Antibody variants against a Chryseobacterium DUF7674 protein

The target is a DUF7674 domain-containing protein from the Chryseobacterium group: MQKINQKKTVEYLKAFYPDIKNEITNLSDRNNFAGIMQTTVDHMKDLLEQTKIQSMIRNLKRMDWIYKRGNSYVRYLIENIFIRSFESLKRKTNPQQWRFLFQEIPADFKNIYMEQTRRDHQLINRS

The starting antibody Fv, with each chain numbered sequentially: VH: QVQLVQSGAEVKKPGASVKVSCKASGYTFTFYEIHWVRQAPGQGLEWMGYIDPSNGETKYNEKFRGKATMTSDTSASTAYMELSSLRSDDTAVYYCARETSRGEGLGYWGQGTTVTVSS VL: DIVMTQSPSTLSASVGDRVTITCKASQDILEFLAWYQQKPGKAPKLLISDADTLQSGVPSRFSGSGSGTEFTLTISSLQPDDFATYFCQQTFSEKWTFGQGTKLEIK

This is the structural model for those sequences.
């Protein structure tokens, strides 16, 4: 099966995130794929502010679907923008919300997030 | 254990209204939408919409806009669906349901509430 | 609306048979399809999610496959407990739709 490239990813993201479809289209016209991934992060934060936790879980599942099938560039964007934002999401939750959300984060994403966090702590402690 | 327990069967005359309740237990009520699904006698399943108990927001299948009103009471962990201006073709079983924790489909269902509309 | 069409509408089979039920979507829904079992007088039960993911507590004789627009539910060796109506459902769009159902009758 051919891996999903950034253009195909944009098509899926427009279908998954209809509320931000126009912004995704504008950024795609400028080949700003990092910006597109950032808009999905911003959308997750908007959902959290609205306390739409189940909607966040559905969006995590859909991003995981892309991640598992994405080429190296798509996976890089997801890891370094989307998953990297999880610490910011954590700070915006109370402990009960975070336990529930984290429990439902896809296993691949949990592993990547925890490794990023561990490496960040090691860098801080060395400096 | 997640449980959804619905109110009992209702018999109504045309033009009346009915309010079906769905009491949730075994999970944090405000973390999950409550979906409503209709099944007319001998027919398939129809998705009616949902309510988000955390903020009261609703989404309706357009077919039921104006017919159904979904509400919730977070202090009672209970969702409600009111059907107005009942007609004989509103006769059905009405289910409340909740998605699985991973959002994989409707994993938890109430027992159903039979609403019968007859003259 | 995404129309979900099941076939056959009714299926008669004997205990031990291999049974296949088909669900067709009117547009590409990727893998976002669920299967439900419903017995008379009971609420539906979720069997399979995401086309092929067996739910906890569901017997291993049940399996799902497919992607895009065509999906199948298979029961590898039919048991008496499997007499029921089966529904597919797409979870791709914001407006969920169910197939019309397949009634499985055991001879």
């Amino acid at each position: 099966m051919q891996k999903i490239n950034q253009k195909k990813t944009v098509e899926y993201l427009k279908a998954f995130y209809p509320d931000i479809k126009n912004e995704i289209t504008n950024l795609s016209d400028r080949n700003n794929f990092a910006g597109i991934m950032q808009t999905t992060v911003d959308h997750m934060k908007d959902l959290l502010e609205q306390t739409k936790i189940q909607s966040m879980i559905r969006n995590l599942k859909r991003m995981d679907w892309i991640y598992k099938r994405g080429n190296s560039y798509v996976r890089y964007l997801i890891e370094n923008i989307f998953i990297r934002s999880f610490e910011s999401l954590k700070r915006k939750t109370n402990p009960q919300q975070w336990r529930f959300l984290f429990q439902e984060i896809p296993a691949d994403f949990k592993n990547i997030y925890m490794e990023q966090t561990r490496r960040d702590h090691q860098l801080i402690n060395r400096s | 254990q997640v449980q959804l327990v619905q109110s009992g069967a209702e018999v109504k005359k045309p033009g009346a209204s009915v309010k079906v309740s769905c009491k949730a237990s075994g999970y944090t009520f405000t973390f999950y939408e409550i979906h409503w699904v209709r099944q007319a006698p001998g027919q398939g399943l129809e998705w009616m919409g949902y309510i988000d108990p955390s903020n009261g927001e609703t989404k309706y299948n357009e077919k039921f806009r104006g017919k159904a009103t979904m509400t919730s009471d977070t202090s009672a962990s209970t969702a409600y669906m009111e059907l107005s201006s009942l007609r004989s073709d509103d006769t059905a079983v009405y289910y409340c349901a909740r998605e699985t924790s991973r959002g994989e489909g409707l994993g938890y269902w109430g027992q159903g509430t039979t609403v019968t509309v007859s003259s | 609306d995404i129309v979900m069409t099941q076939s056959p509408s009714t299926l008669s089979a004997s205990v031990g048979d291999r049974v296949t039920i088909t669900c067709k979507a009117s547009q590409d829904i990727l893998e976002f399809l669920a299967w439900y079992q419903q017995k008379p007088g009971k609420a539906p039960k979720l069997l399979i999610s995401d086309a092929d993911t067996l739910q906890s507590g569901v017997p291993s004789r049940f399996s799902g496959s497919g992607s895009g627009t065509e999906f199948t539910l298979t029961i590898s060796s039919l048991q008496p407990d499997d007499f029921a109506t089966y529904f597919c459902q797409q979870t791709f769009s914001e407006k969920w739709t169910f197939g019309q159902g397949t009634k499985l009758e055991i001879k």

Every structure here, and the effect of every sequence change, is computed rather than measured.

What happens when heavy Phe31→Met is paired with light Leu30→Val? The phenylalanine rests against target Gln96, Gln97 and Phe100, and the leucine against target Tyr12, Phe16 and Trp65. The pair is expected to hurt, so the start remains the incumbent, the best design so far. No reliable pose emerges. Lost packing is plausible, but neither replacement can be singled out.

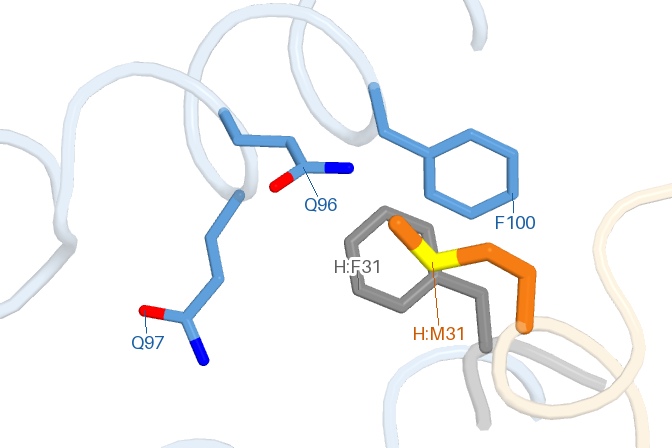
Heavy Phe31→Met near target Gln96, Gln97 and Phe100, with the old side chain gray, the new one orange and target residues blue. These views use one predicted model apiece and draw its polar contacts as dashes; only those that persist from model to model count as bonds in the text.

How about heavy Ser54→Asn with light Phe32→Tyr? The serine hydrogen-bonds to target Thr51, including its backbone, while the phenylalanine lies against target Phe16, Lys61, Arg62 and Trp65. This mutant is predicted to bind far more weakly, and its placement is uncertain. Both side chains grow, so either might crowd a close fit.

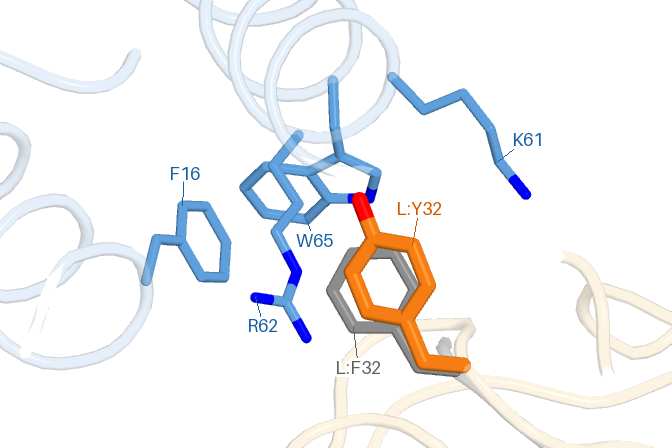
Light Phe32→Tyr with target Phe16, Lys61, Arg62 and Trp65.

What does heavy Ser54→Asp do alone, in place of the serine that bonds to target Thr51? It is expected to hurt. The new contacts are unclear, but aspartate's side chain normally cannot donate a hydrogen bond as a hydroxyl can, which may matter here.

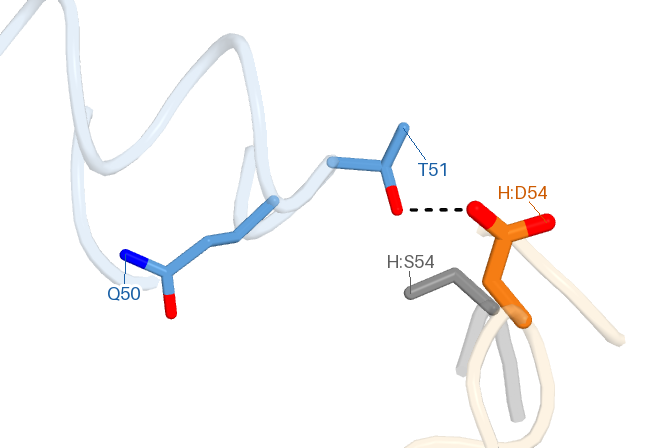
Heavy Ser54→Asp beside target Gln50 and Thr51.

Could glutamine serve at both sites, as heavy Ser54→Gln and light Phe32→Gln? These replace the hydroxyl at target Thr51 and the ring among target Phe16, Lys61, Arg62 and Trp65. Much weaker binding is predicted, with no dependable pose. A flexible amide may be a poor substitute for either group, though the effects cannot be separated.

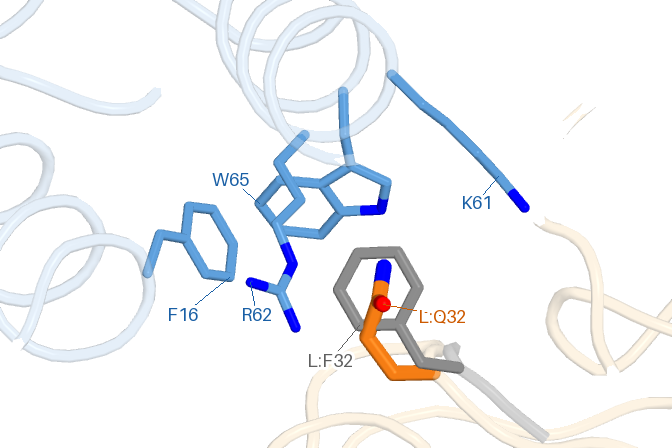
Light Phe32→Gln with target Phe16, Lys61, Arg62 and Trp65.

What about heavy Phe31→Thr, replacing the ring that meets target Gln96, Gln97 and Phe100? The mutant is predicted to bind more weakly. Its geometry is unresolved, but a short, branched, polar side chain may lack the reach this position needs.

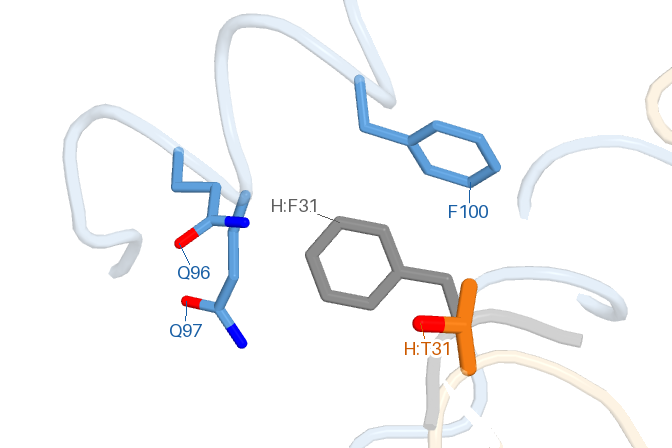
Heavy Phe31→Thr near target Gln96, Gln97 and Phe100.

Does heavy Ser54→Arg suit the spot where serine bonds to target Thr51? The replacement is expected to hurt, and yields no trustworthy contacts. Since both aspartate and arginine fare worse than serine, the likely preference is for something small and neutral.

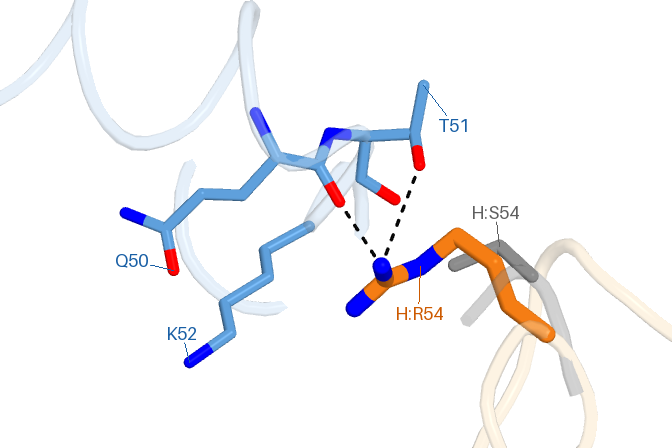
Heavy Ser54→Arg beside target Gln50, Thr51 and Lys52.

What follows from heavy Glu104→Asp, which shortens a residue that only grazes target Lys61? Predicted binding is about the same, and the incumbent stays. Aspartate also just brushes that lysine. Heavy Thr100 gains a backbone hydrogen bond to target Gln54, while heavy Thr28 and Phe31 lose touch with target Gln96. Keeping the charge may be enough here.

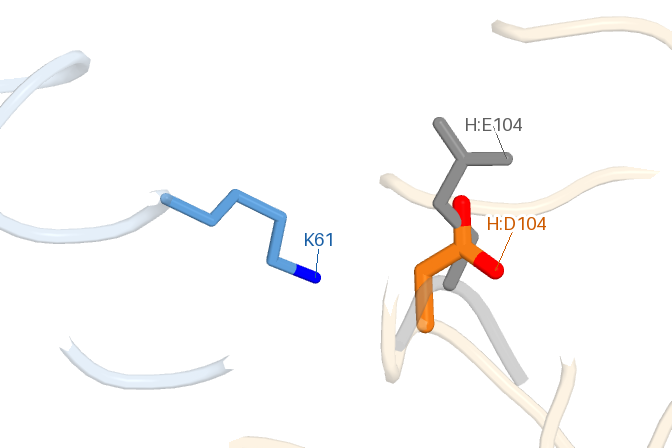
Heavy Glu104→Asp near target Lys61.

Would heavy Glu104→Trp make more of that marginal contact with target Lys61? It is expected to hurt badly. The antibody cannot be placed with confidence, but a bulky ring may fit poorly near target Arg58, Lys61 and Arg62, whose positive charges can attract an acid even at a distance.

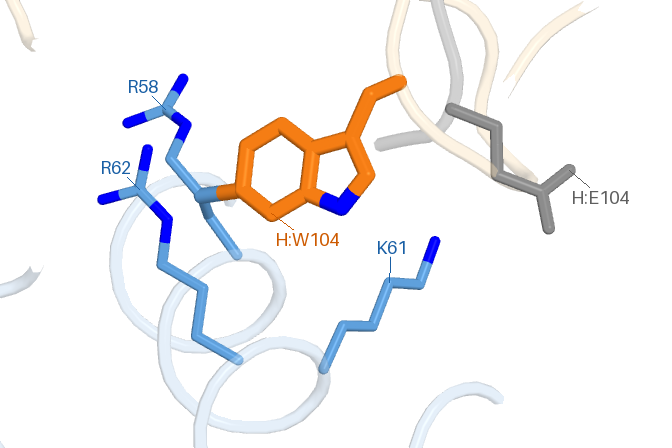
Heavy Glu104→Trp with target Arg58, Lys61 and Arg62.

And heavy Glu104→Tyr, offering a ring with a hydroxyl where glutamate skims target Lys61? This mutant is predicted to bind far more weakly, again without a settled pose. The pattern suggests that the position needs negative charge, modest size, or both.

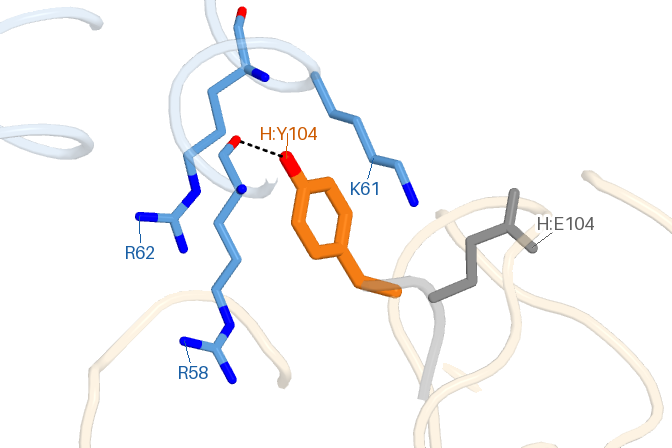
Heavy Glu104→Tyr with target Arg58, Lys61 and Arg62.

How does heavy Tyr32→Asn fare, given that the tyrosine leans on target Gln54 and Phe100? Weaker binding is predicted. Asparagine's contacts are uncertain, but it probably cannot cover the surface that the ring does.

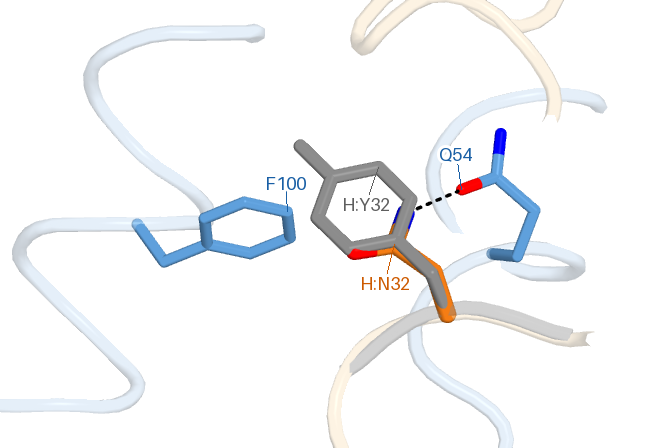
Heavy Tyr32→Asn near target Gln54 and Phe100.

What if light Leu30→Val comes with light Phe92→Trp? The leucine touches target Tyr12, Phe16 and Trp65, while the phenylalanine sits on target Ala15 and bonds through its own backbone to target Arg62. Together the replacements are expected to hurt. Without a reliable structure, a gap left by valine and crowding by tryptophan are both possible.

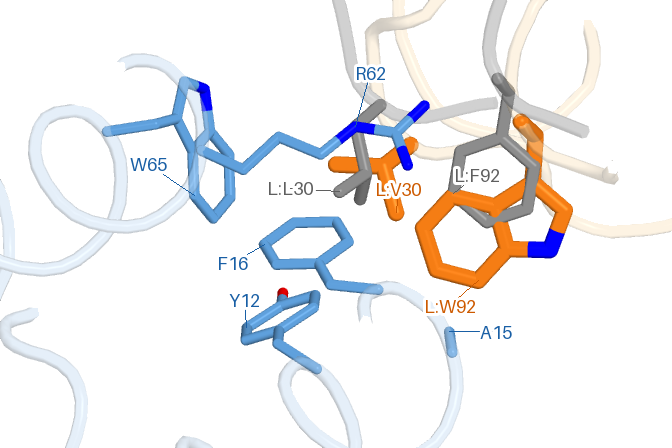
Light Phe92→Trp and Leu30→Val with target Tyr12, Ala15, Phe16, Arg62 and Trp65.

Does heavy Asp52→Asn matter, when the aspartate hardly reaches target Lys52? The mutant is predicted to bind far more tightly and becomes the incumbent. Asparagine makes only glancing contact with target Thr51 and Lys52, so the contacts do not explain the gain. One possibility is that a neutral amide is easier to shield from water than a charge lacking a firm partner.

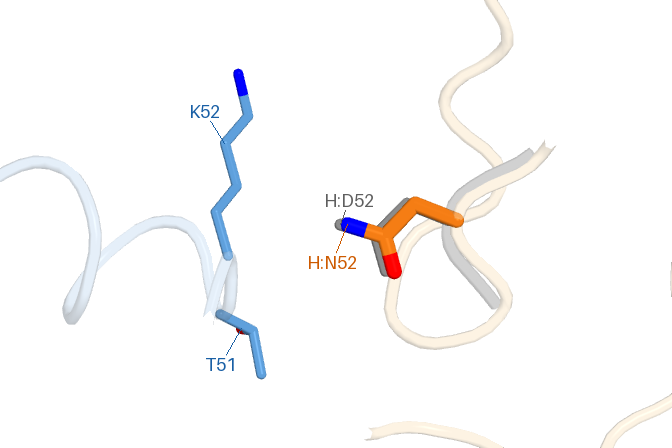
Heavy Asp52→Asn beside target Thr51 and Lys52.

With heavy Asn52 carried forward, what do heavy Phe31→Met and heavy Glu57→Asp do? The phenylalanine contacts target Gln96, Gln97 and Phe100, and the glutamate forms a salt bridge with target Lys52. The pair is expected to help, and both join the incumbent. Methionine only brushes target Thr51, Gln54 and Gln97, as aspartate does target Gln50. Elsewhere, heavy Glu33 and Tyr50 engage target Lys52, and heavy Asn52 bonds to the backbone of target Gln50. Losses include heavy Glu33's bridge to target Arg58 and heavy Tyr32's contact with target Phe100. The benefit may come from this rearrangement, and neither replacement can take sole credit.

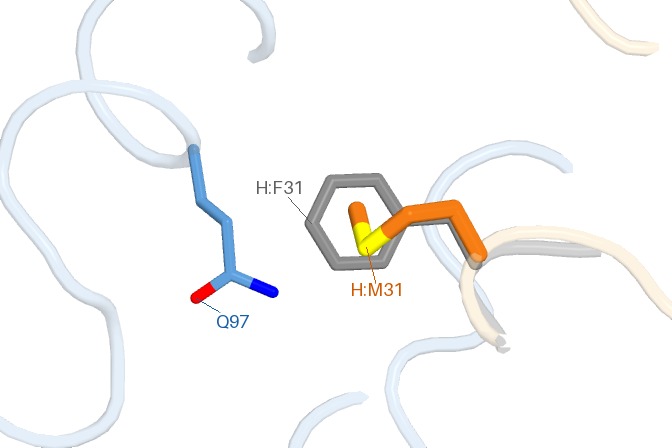
Heavy Phe31→Met near target Gln97, with the old binder laid onto the new pose.

What comes of heavy Arg102→Ile, which removes a salt bridge to target Glu104? Little change in binding is predicted, so the incumbent keeps arginine. The pose shifts, with isoleucine lying against target Gln54, Ile57 and Arg58 and its backbone bonding to target Lys61. These contacts may offset losing both the bridge and the hold of heavy Glu33 and Tyr50 on target Lys52.

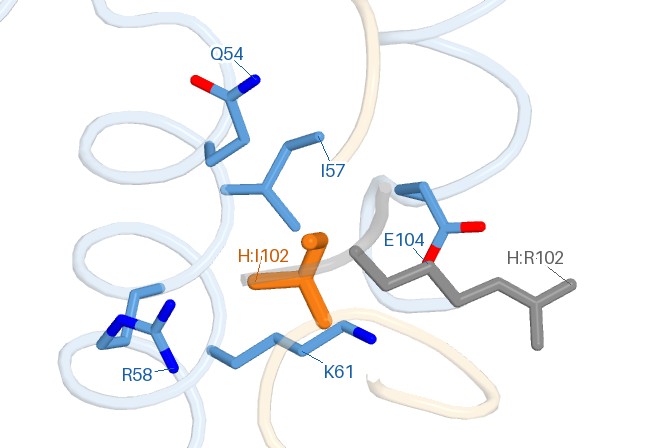
Heavy Arg102→Ile with target Gln54, Ile57, Arg58, Lys61 and Glu104.

What does light Leu30→Val do by itself, where leucine spans target Tyr12, Phe16 and Trp65? It is expected to hurt greatly. Valine still touches target Tyr12 and Trp65 but misses Phe16, and heavy-chain contacts with target Gln50 and Lys52 are lost as others form. Leucine's extra carbon probably lets it fill this aromatic patch.

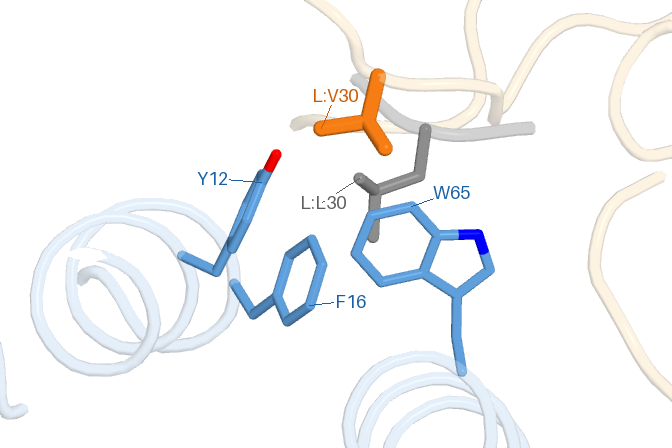
Light Leu30→Val with target Tyr12, Phe16 and Trp65.

Can light Asp50→Tyr trade a salt bridge with target Lys61 for ring packing? The mutant is predicted to bind much more weakly. Its pose is doubtful, but the lysine presumably loses a charge partner, and the ring may also be too large.

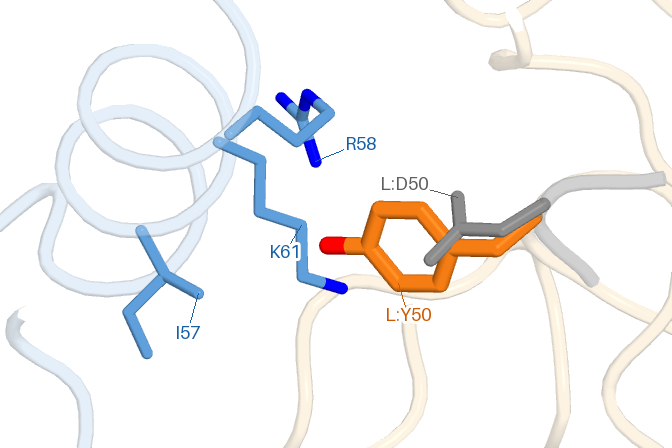
Light Asp50→Tyr near target Ile57, Arg58 and Lys61, with the mutant laid onto the earlier design's pose.

What about heavy Glu99→Asp, shortening an acid that touches target Gln54 and pairs with target Arg58? Far weaker binding is predicted. Aspartate holds no consistent contact with the target, and heavy Glu33 and Tyr50 lose contacts with target Lys52. Since the charge is unchanged, reach is the likely issue.

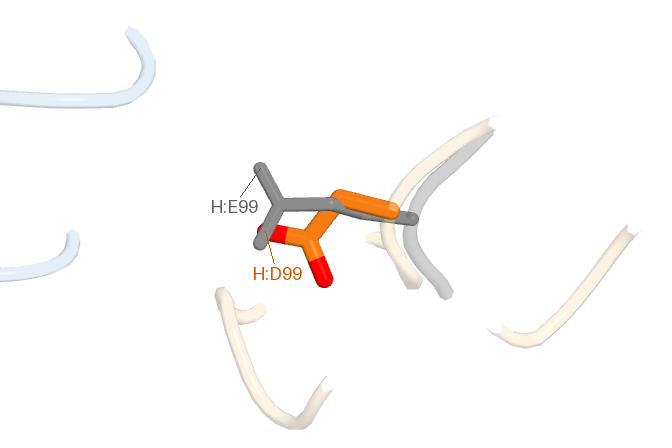
Heavy Glu99→Asp, with the old binder laid onto the new pose and no target residue close enough to draw.

The best design overall carries heavy Phe31→Met, Asp52→Asn and Glu57→Asp. It is predicted to bind far more tightly than the start, though confidence in its modelled interface is only moderate.

Its sequence: VH: QVQLVQSGAEVKKPGASVKVSCKASGYTFTMYEIHWVRQAPGQGLEWMGYINPSNGDTKYNEKFRGKATMTSDTSASTAYMELSSLRSDDTAVYYCARETSRGEGLGYWGQGTTVTVSS VL: DIVMTQSPSTLSASVGDRVTITCKASQDILEFLAWYQQKPGKAPKLLISDADTLQSGVPSRFSGSGSGTEFTLTISSLQPDDFATYFCQQTFSEKWTFGQGTKLEIK

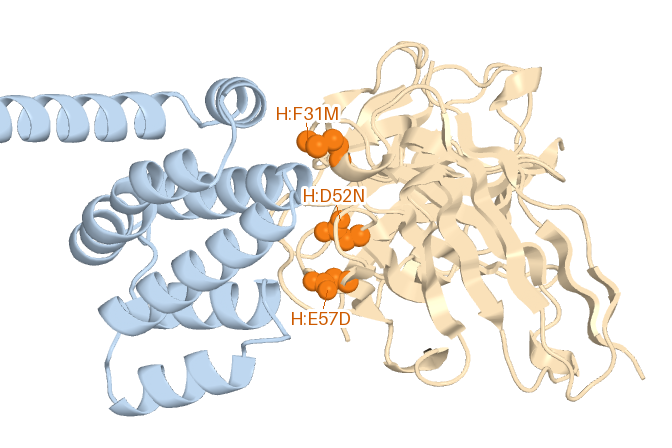
The final complex, with the target pale blue, the binder pale orange and side chains that differ from the start as orange spheres.

The predictions favor a binder that covers the target's aromatic patch and meets its basic residues with acids. Light Leu30 fits against target Tyr12, Phe16 and Trp65, with light Phe32 and Phe92 adding packing nearby, although those two are changed only in double mutants. Light Asp50 pairs with target Lys61, and heavy Glu99 appears to need its full length to reach target Arg58. Heavy position 104 accepts either acid.

Along the target's Gln50 to Lys52 stretch, the predictions favor neutral hydrogen bonding from heavy Asn52 and a small heavy Ser54, with the ring of heavy Tyr32 against target Gln54. Heavy position 102 tolerates arginine or isoleucine. They argue against shortening light Leu30 or heavy Glu99, placing aromatic rings at light 50 or heavy 104, putting short polar residues at heavy 31 or 32, and having an acid at heavy 52 or either charge at heavy 54.